The site on this target asks a binder to handle two kinds of chemistry at once. Aromatic and aliphatic side chains offer greasy surface to bury, while a nearby polar stretch carries charges and backbone groups that need partners if they lose their water. The target is a pyridoxamine 5'-phosphate oxidase N-terminal domain-containing protein from the Patescibacteria group, possibly just one domain of it, and the binder is a nanobody. Every structure and outcome here is a computer prediction, not a measurement.

Target: MSQDFLDFLKKREPKLCVLATSSLDNQPASAVMGYAVLDDLTVICSTDKSSRKWSNLMQNPKVALVFGWGFDELNIQYHGMATLVESGDEFKKCEETYFNFHPESLEFKGIPETGYIKIKPIWTRMSDYSSDPPLIQEESFN

Starting nanobody: DVQLQESGGGLVQAGGSLRLSCAASGSLFHFFEVGWWRQAPGKEREFVARIMIRVGTELADSVKGRFTISIDSAENTLALQMNRLKPEDTAVYYCFADDEDAYWGQGTQVTVSS

In silico complex, binder last:
């Protein structure tokens, strides 16, 4: 499951996901995000630190992600916990990882007020509806 | 609130070129998406081109190879370079920016004479 998950995320184009966040008042918000993924299924998104999603995550690190929504690709649900990265060595690692996944976007490297959202998985589900019966695989982390 | 102001529209002969600009009152890099849409008389507004910040660029099939979209970061303006214009490109062109909230410009008229 994890290798198929990883291969799908690394190959799909465009490298976009839907990120869901929530305020402490349970006001949900969602947005389309560019992403990068590490071998341990850590997901990295880049955003502006003045955004509502950044403010939500400062107060509530719980996230949900969706990857793939067409019939001709896997459909992935991902629940995770976010860590916000603003500076230092960890910022530089996130930046390098992100632009390795988005090499055509290097002109946007170094934009002021950029932050990275580093997401670790809690639970994932991979659904492949091209199979008969459909292949559904789940994994919990910790 | 962000204000978007288009400029550069006008009358041009078929085969000619125009360059549209969109000035923004706040940084264009705060958005997920910035782009251009257009609306011809009696038709619905249609997608022309977009830049998804930190992700990539997309153009409508009808304008690929003729139009180019770019951001001038020093001037904080979004540009649409339109080459080999055709009469069917005649429309009001709208600057658009979106992430958590969406903003539209007032539009600029492009008229392509045959």
């Amino acid at each position: 499951m994890s290798q198929d998950f990883l291969d799908f995320l690394k190959k799909r184009e465009p490298k976009l996901c839907v990120l869901a966040t929530s305020s402490l008042d349970n006001q949900p918000a969602s947005a389309v995000m560019g992403y990068a993924v590490l071998d341990d299924l850590t997901v990295i998104c880049s955003t502006d630190k003045s955004s509502r999603k950044w403010s939500n995550l400062m107060q509530n690190p719980k996230v949900a992600l969706v990857f793939g929504w067409g019939f001709d690709e896997l459909n992935i649900q991902y629940h995770g916990m976010a860590t916000l990265v603003e500076s230092g060595d960890e910022f530089k690692k996130c930046e390098e990882t992100y632009f390795n996944f988005h090499p055509e976007s290097l002109e946007f490297k170094g934009i002021p007020e950029t932050g990275y959202i580093k997401i670790k998985p809690i639970w994932t589900r991979m659904s492949d509806y091209s199979s008969d019966p459909p292949l559904i695989q789940e994994e919990s982390f910790n | 609130d962000v204000q978007l102001q288009e400029s550069g529209g006008g009358l041009v002969q078929a085969g000619g070129s125009l360059r549209l600009s969109c000035a923004a009152s706040g940084s264009l890099f705060h958005f997920f998406e910035v782009g251009w849409w257009r609306q011809a008389p009696g038709k619905e507004r249609e997608f022309v081109a977009r830049i998804m910040i930190r992700v990539g660029t997309e153009l409508a099939d009808s304008v690929k190879g003729r139009f180019t979209i770019s951001i001038d970061s020093a001037e904080n303006t979004l540009a649409l370079q339109m080459n080999r214009l055709k009469p069917e490109d005649t429309a009001v062109y709208y600057c658009f920016a979106d992430d958590e909230d969406a903003y539209w410009g007032q539009g600029t008229q492009v008229t392509v004479s045959s």

Numbering runs sequentially along each chain, with no antibody scheme, and mutations always refer to the binder. At the start, the binder's Phe29 (CDR1), Ile51 and Ile53 (CDR2) gather around the target's Phe108. Binder Arg54 and Val55, also in CDR2, hydrogen-bond through their backbones to target Tyr98 and Ser105. In CDR3, Asp99 and Glu100 form salt bridges with target Lys53.

Round 1 tries F29L+R54E+D101Y, and with these in the sequence, predicted affinity is far lower. The model cannot place the variant reliably. Binder Arg54 had hydrogen-bonded to target Tyr98 and Thr114, so reversing its charge is a plausible cause, though the other mutations may contribute.

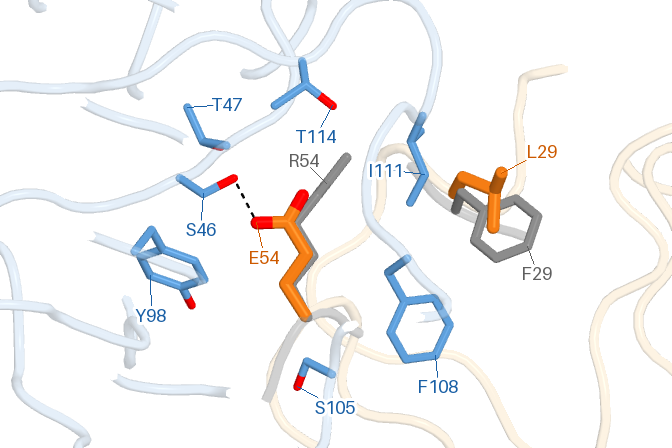
R54E and F29L near target Tyr98, Phe108, Ile111 and Thr114, with old side chains gray, new ones orange and target residues blue. These views use one predicted model apiece and draw its polar contacts as dashes; the text counts only contacts that most of the models share.

Round 2 makes A102L, and modelled engagement of the target intensifies. This CDR3 position has no lasting contact with the target as either alanine or leucine. Binder Val55 newly meets target His102, but the contacts do not really explain the gain. A102L is carried forward.

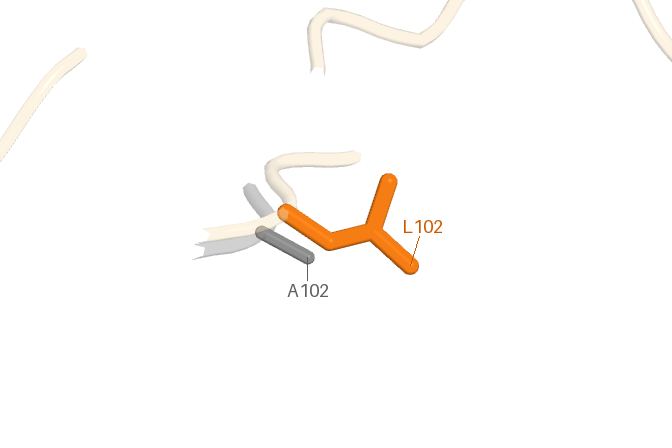
A102L, with no target residue close enough to draw.

In round 3, the F29L+F32Y+I53N variant's predicted affinity sinks far below the running best, and no dependable complex emerges. Binder Phe32 had rested against target Leu16, Val32 and Met33, and binder Ile53 against Phe108. Adding a hydroxyl and an amide to such greasy contacts could be costly, since polar groups are hard to bury.

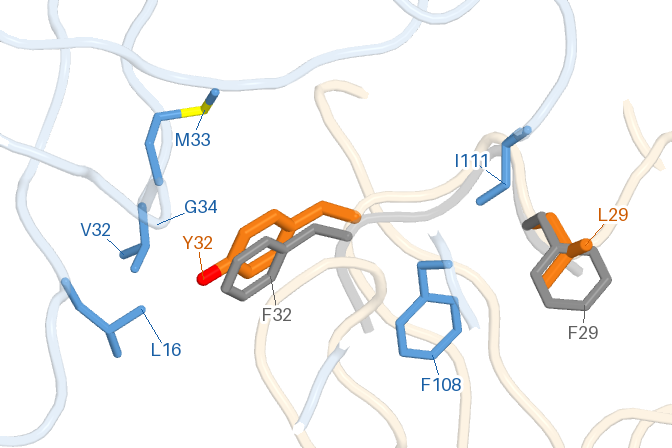
F32Y and F29L near target Leu16, Val32, Met33, Phe108 and Ile111.

The computed verdict on round 4, R54I+V55I+E100R, is much worse binding, with the docking left uncertain. Isoleucine cannot make the hydrogen bond that binder Arg54 now forms with target Ser46. Replacing Glu100 with arginine also aims a positive charge at target Arg52 and Lys53. Either could hurt.

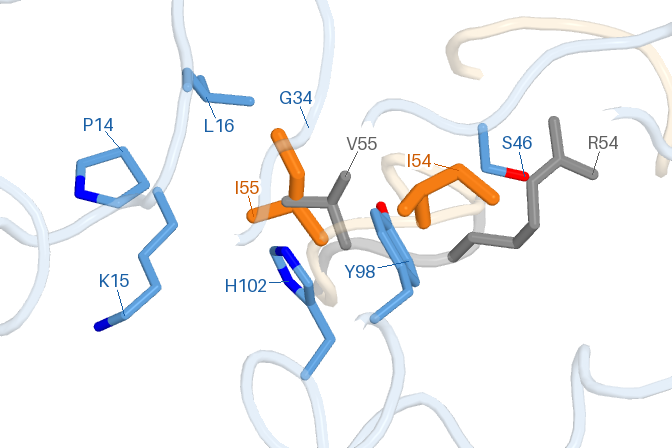
R54I and V55I, laid onto the earlier design's pose, near target Leu16, Ser46, Tyr98 and His102.

Round 5 introduces I51F alone, and expected affinity drops steeply. Binder Ile51 had leaned on target Phe108, and with phenylalanine there the model finds no convincing arrangement. Both residues are hydrophobic, so shape is the likely issue: the ring may crowd the contact or distort CDR2.

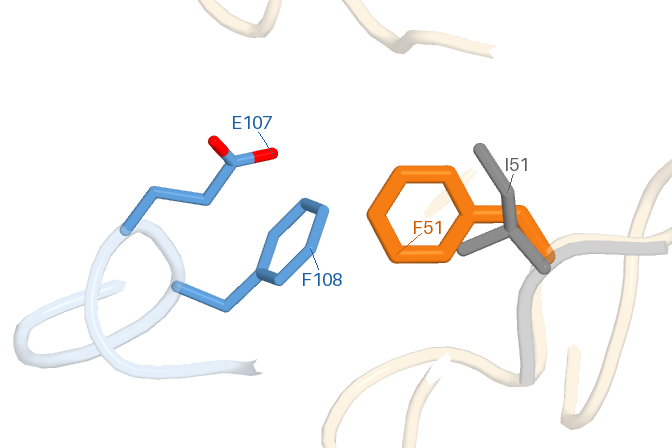
I51F beside target Glu107 and Phe108.

With I53L+V55S+D99H in round 6, predicted engagement wanes sharply, and the variant has no trustworthy placement. The mutations reshape a contact with target Phe108, put a polar group by target Leu16, and remove an acid paired with target Lys53. Their effects cannot be separated.

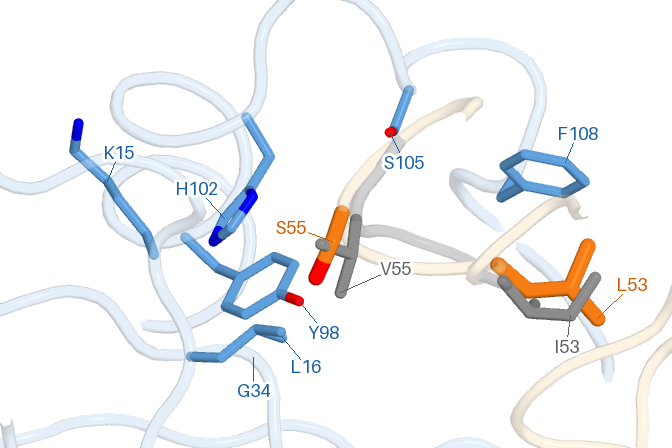
V55S and I53L, laid onto the earlier design's pose, near target Leu16, His102, Ser105 and Phe108.

Round 7 brings F29Y+H30K+E100D, whose predicted affinity rises above the running best. Binder Tyr29 still covers target Phe108 and Ile111, while Lys30 lies against target Asp48 without the histidine's hydrogen bond. The shorter binder Asp100 moves its salt bridge from target Lys53 to Arg52 and keeps a hydrogen bond to that arginine's backbone. This may spread the binder's acids more usefully between the positive charges. All three mutations stay.

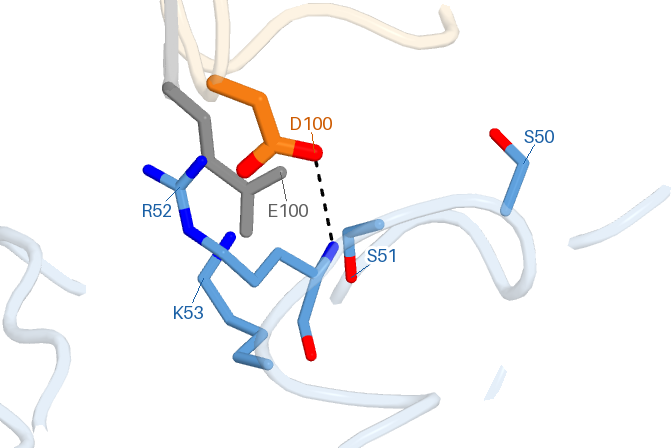
E100D beside target Ser50, Ser51, Arg52 and Lys53.

Round 8 is the reversion Y29F, and computed binding holds about steady. Either ring contacts target Phe108 and Ile111, so the hydroxyl seems to matter little. That suggests the previous gain came from H30K, E100D or both. The running best keeps Tyr29.

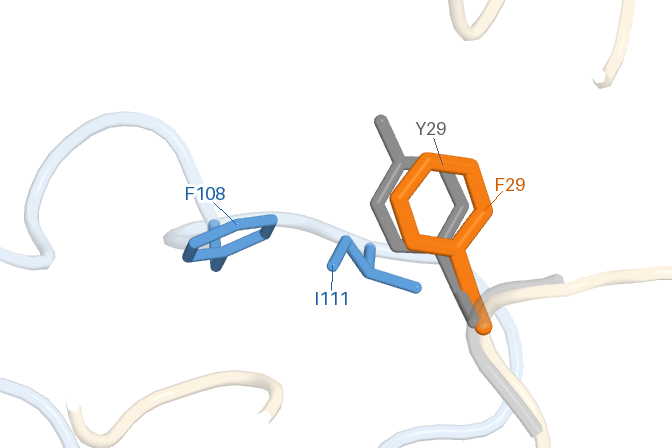
Y29F beside target Phe108 and Ile111.

Once V55F is in place in round 9, predicted affinity is lower. The ring keeps valine's contact with target Leu16 and its backbone bond to Ser105, and also reaches target Gly34 and His102. However, binder Ile53 loses target Phe108, binder Arg54 stops resting on Tyr98, and binder Lys30 leaves Asp48. The extra bulk appears to shift the interface.

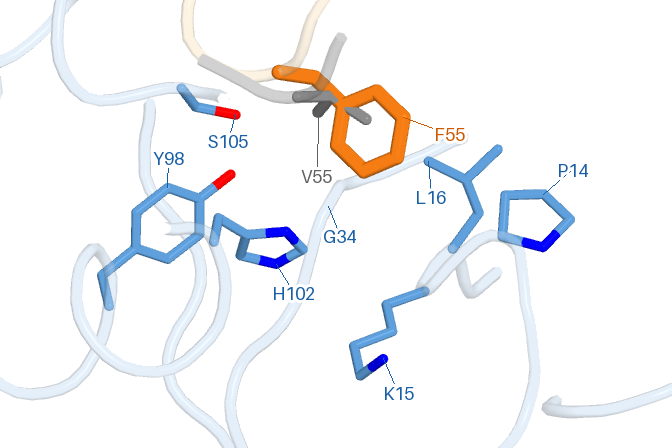
V55F among target Leu16, Gly34, Tyr98, His102 and Ser105.

Round 10 combines Y29L+F31H+D99Q, and engagement is predicted to strengthen. Binder Leu29 maintains contact with target Phe108 and Ile111, while position 31 has no regular partner before or after. Binder Gln99 exchanges the salt bridge to target Lys53 for a hydrogen bond and nestles against target Ser51. Binder Arg54 settles against target Ser46, Thr47 and Phe99, giving up Phe108 and Thr114. No single mutation can take the credit, and all three are carried forward.

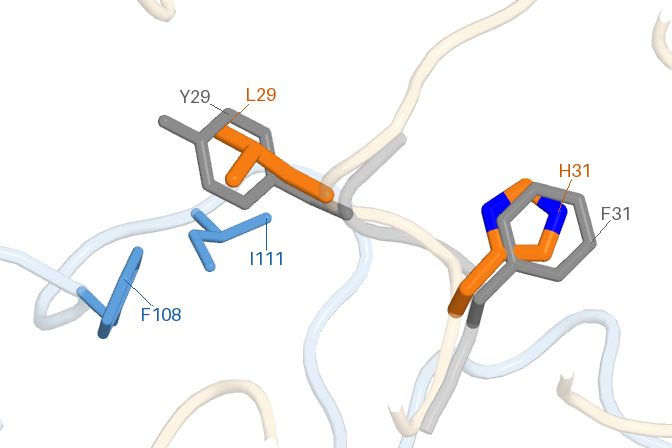
Y29L and F31H, with target Phe108 and Ile111.

In round 11, R54G+V55S+D100G puts modelled affinity far below the running best, with no credible docking. The glycines remove binder Arg54's long reach and binder Asp100's salt bridge to target Arg52, and they may loosen both loops. Serine also offers less greasy surface to target Leu16.

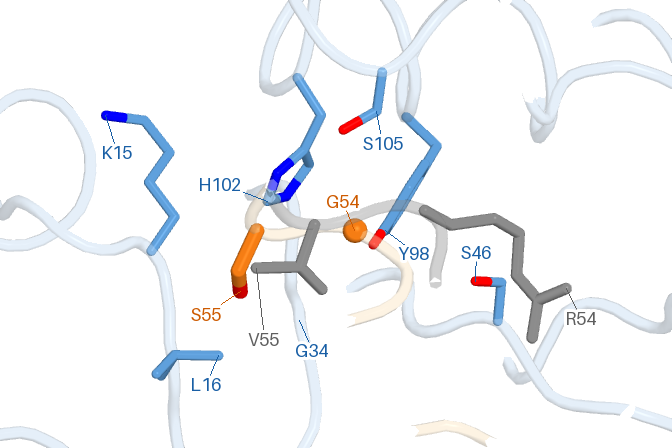
R54G and V55S, laid onto the earlier design's pose, near target Leu16, Ser46, Tyr98 and Ser105.

Round 12 tests I53V+Q99M+D100Q, and the predicted verdict is much poorer binding. The shortened binder Val53 only grazes target Phe108. Binder Met99 loses the hydrogen bond to target Lys53, and Gln100 stays beside target Arg52 with neither salt bridge nor backbone bond. The greasy and polar contacts seem to weaken together.

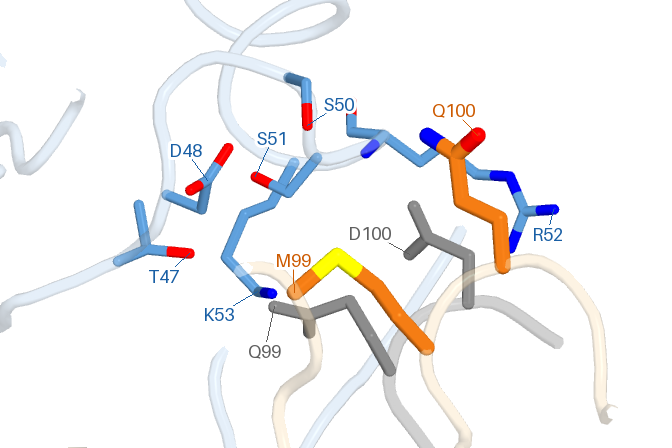
D100Q and Q99M near target Asp48, Ser51, Arg52 and Lys53.

With L29R+Q99P+D100W installed in round 13, expected affinity is far lower, and the model cannot settle on a complex. Arginine brings charge to the position facing target Phe108 and Ile111. Proline and tryptophan cannot reproduce the polar pairings with target Lys53 and Arg52, so there are several suspects.

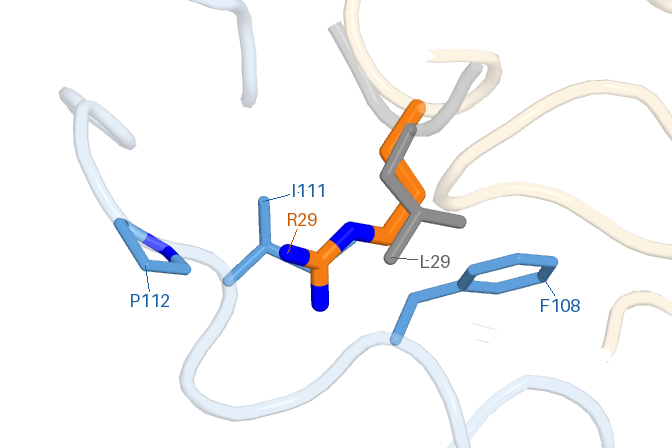
L29R beside target Phe108, Ile111 and Pro112.

For M52Y+R54M+Q99R in round 14, computed engagement falls away sharply. Binder Tyr52 sits more fully against target Leu16, and binder Arg99 trades its bond to target Lys53 for a salt bridge with Asp48 and a hydrogen bond to Ser50. Binder Met54 lies among target Tyr98, Phe99 and Phe108 but loses the hydrogen bond to Ser46. The new contacts apparently do not repay the lost ones.

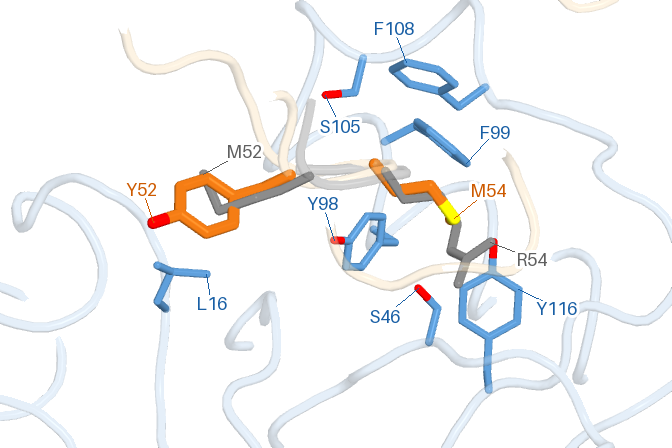
R54M and M52Y near target Leu16, Ser46, Tyr98, Phe99 and Phe108.

Round 15's M52L+R54G+D101S variant has a predicted affinity far beneath the running best, and its position on the target is unresolved. Binder Met52 had only brushed target Leu16, and Asp101 had no consistent partner. Losing the well-connected Arg54 side chain is therefore the likeliest explanation, though it is not tested alone.

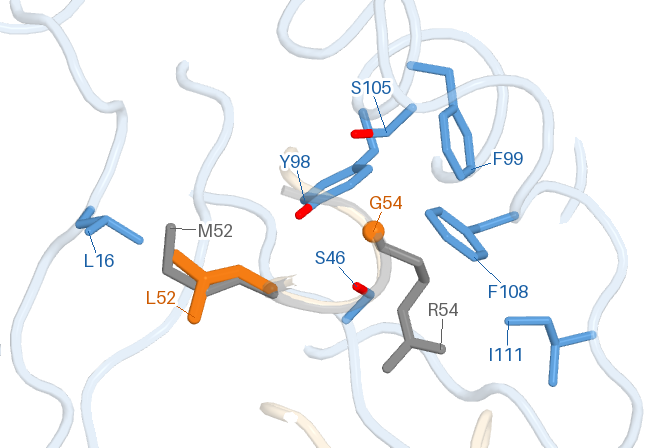
R54G and M52L, laid onto the earlier design's pose, near target Leu16, Ser46, Tyr98 and Phe99.

Round 16 makes V55Q, and modelled binding is much worse. Glutamine keeps the contact with target Leu16 and the backbone bond to Ser105, and extends to target Gly34, while binder Arg54 slips off target Phe99. Its amide finds no hydrogen-bond partner, so it may shed water for nothing in return.

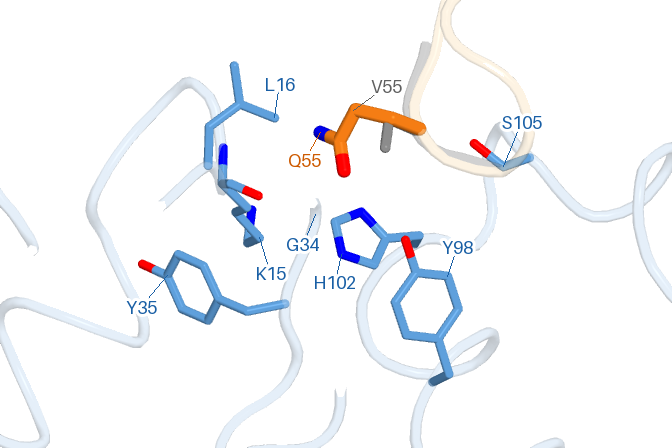
V55Q among target Lys15, Leu16, Gly34 and Ser105.

Once round 17 introduces L29G, predicted affinity is lower. Without a side chain, this binder position loses target Phe108 and scarcely reaches Ile111. Phenylalanine, tyrosine and leucine all covered that pair, which suggests that hydrophobic bulk counts for more here than exact shape.

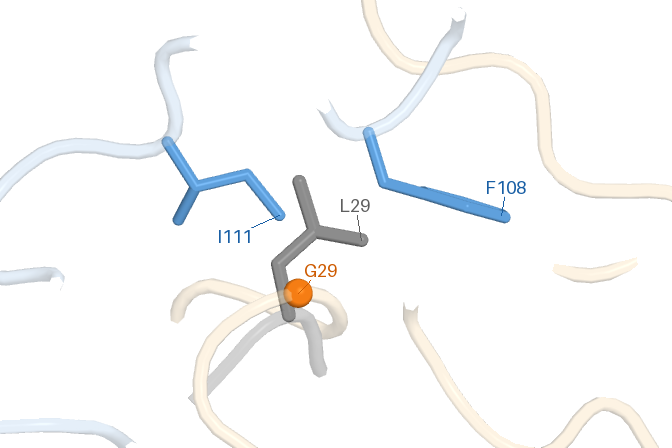
L29G beside target Phe108 and Ile111.

In round 18, L29M+F32V+V55H greatly weakens predicted engagement. Binder Met29 preserves leucine's contacts, but the valine replacing binder Phe32 hardly reaches the target's Val32. Binder His55 adds contact with target Lys15, while binder Arg54 pulls away from target Tyr98 and Phe99. This resembles the shifts seen with other large residues at position 55, although F32V may share the blame.

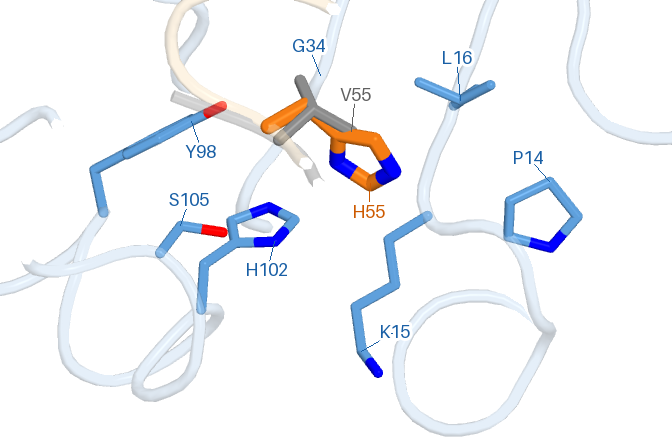
V55H among target Lys15, Leu16, Tyr98, His102 and Ser105.

The best design overall is the one from round 10, which differs from the start by F29L+H30K+F31H+D99Q+E100D+A102L. It is predicted to bind far better than the starting nanobody, with moderate confidence in the modelled interface.

Final nanobody: DVQLQESGGGLVQAGGSLRLSCAASGSLLKHFEVGWWRQAPGKEREFVARIMIRVGTELADSVKGRFTISIDSAENTLALQMNRLKPEDTAVYYCFADQDDLYWGQGTQVTVSS

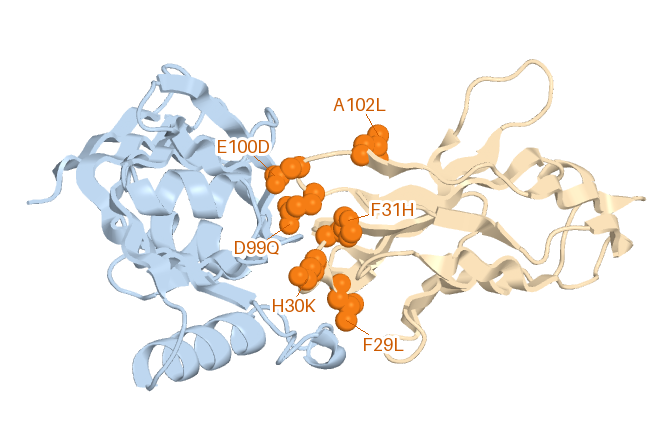
The whole final complex, with the target pale blue, the binder pale orange and side chains that differ from the start as orange spheres.

The predictions favor a hydrophobic cluster around target Phe108, built from the binder's Ile51, Ile53, framework Ile71 and a sizeable greasy residue at position 29 that also covers target Ile111. They favor Phe32 in the binder against the target's Val32, and a compact Val55 against target Leu16. Binder Arg54 appears to suit its mixed surroundings, laying its chain along target Tyr98 and Phe99 while hydrogen-bonding to Ser46, though it was only ever replaced alongside other residues.

On the polar side, the favored combination is binder Lys30 beside target Asp48, Gln99 hydrogen-bonded to target Lys53, and Asp100 paired with target Arg52. Binder Leu102 helps in the model without a direct contact. The clearest things to avoid are phenylalanine at binder position 51, a bulky or polar residue at 55, and glycine at 29. Combinations that replace Arg54 or remove the acid at 100 also fare consistently poorly.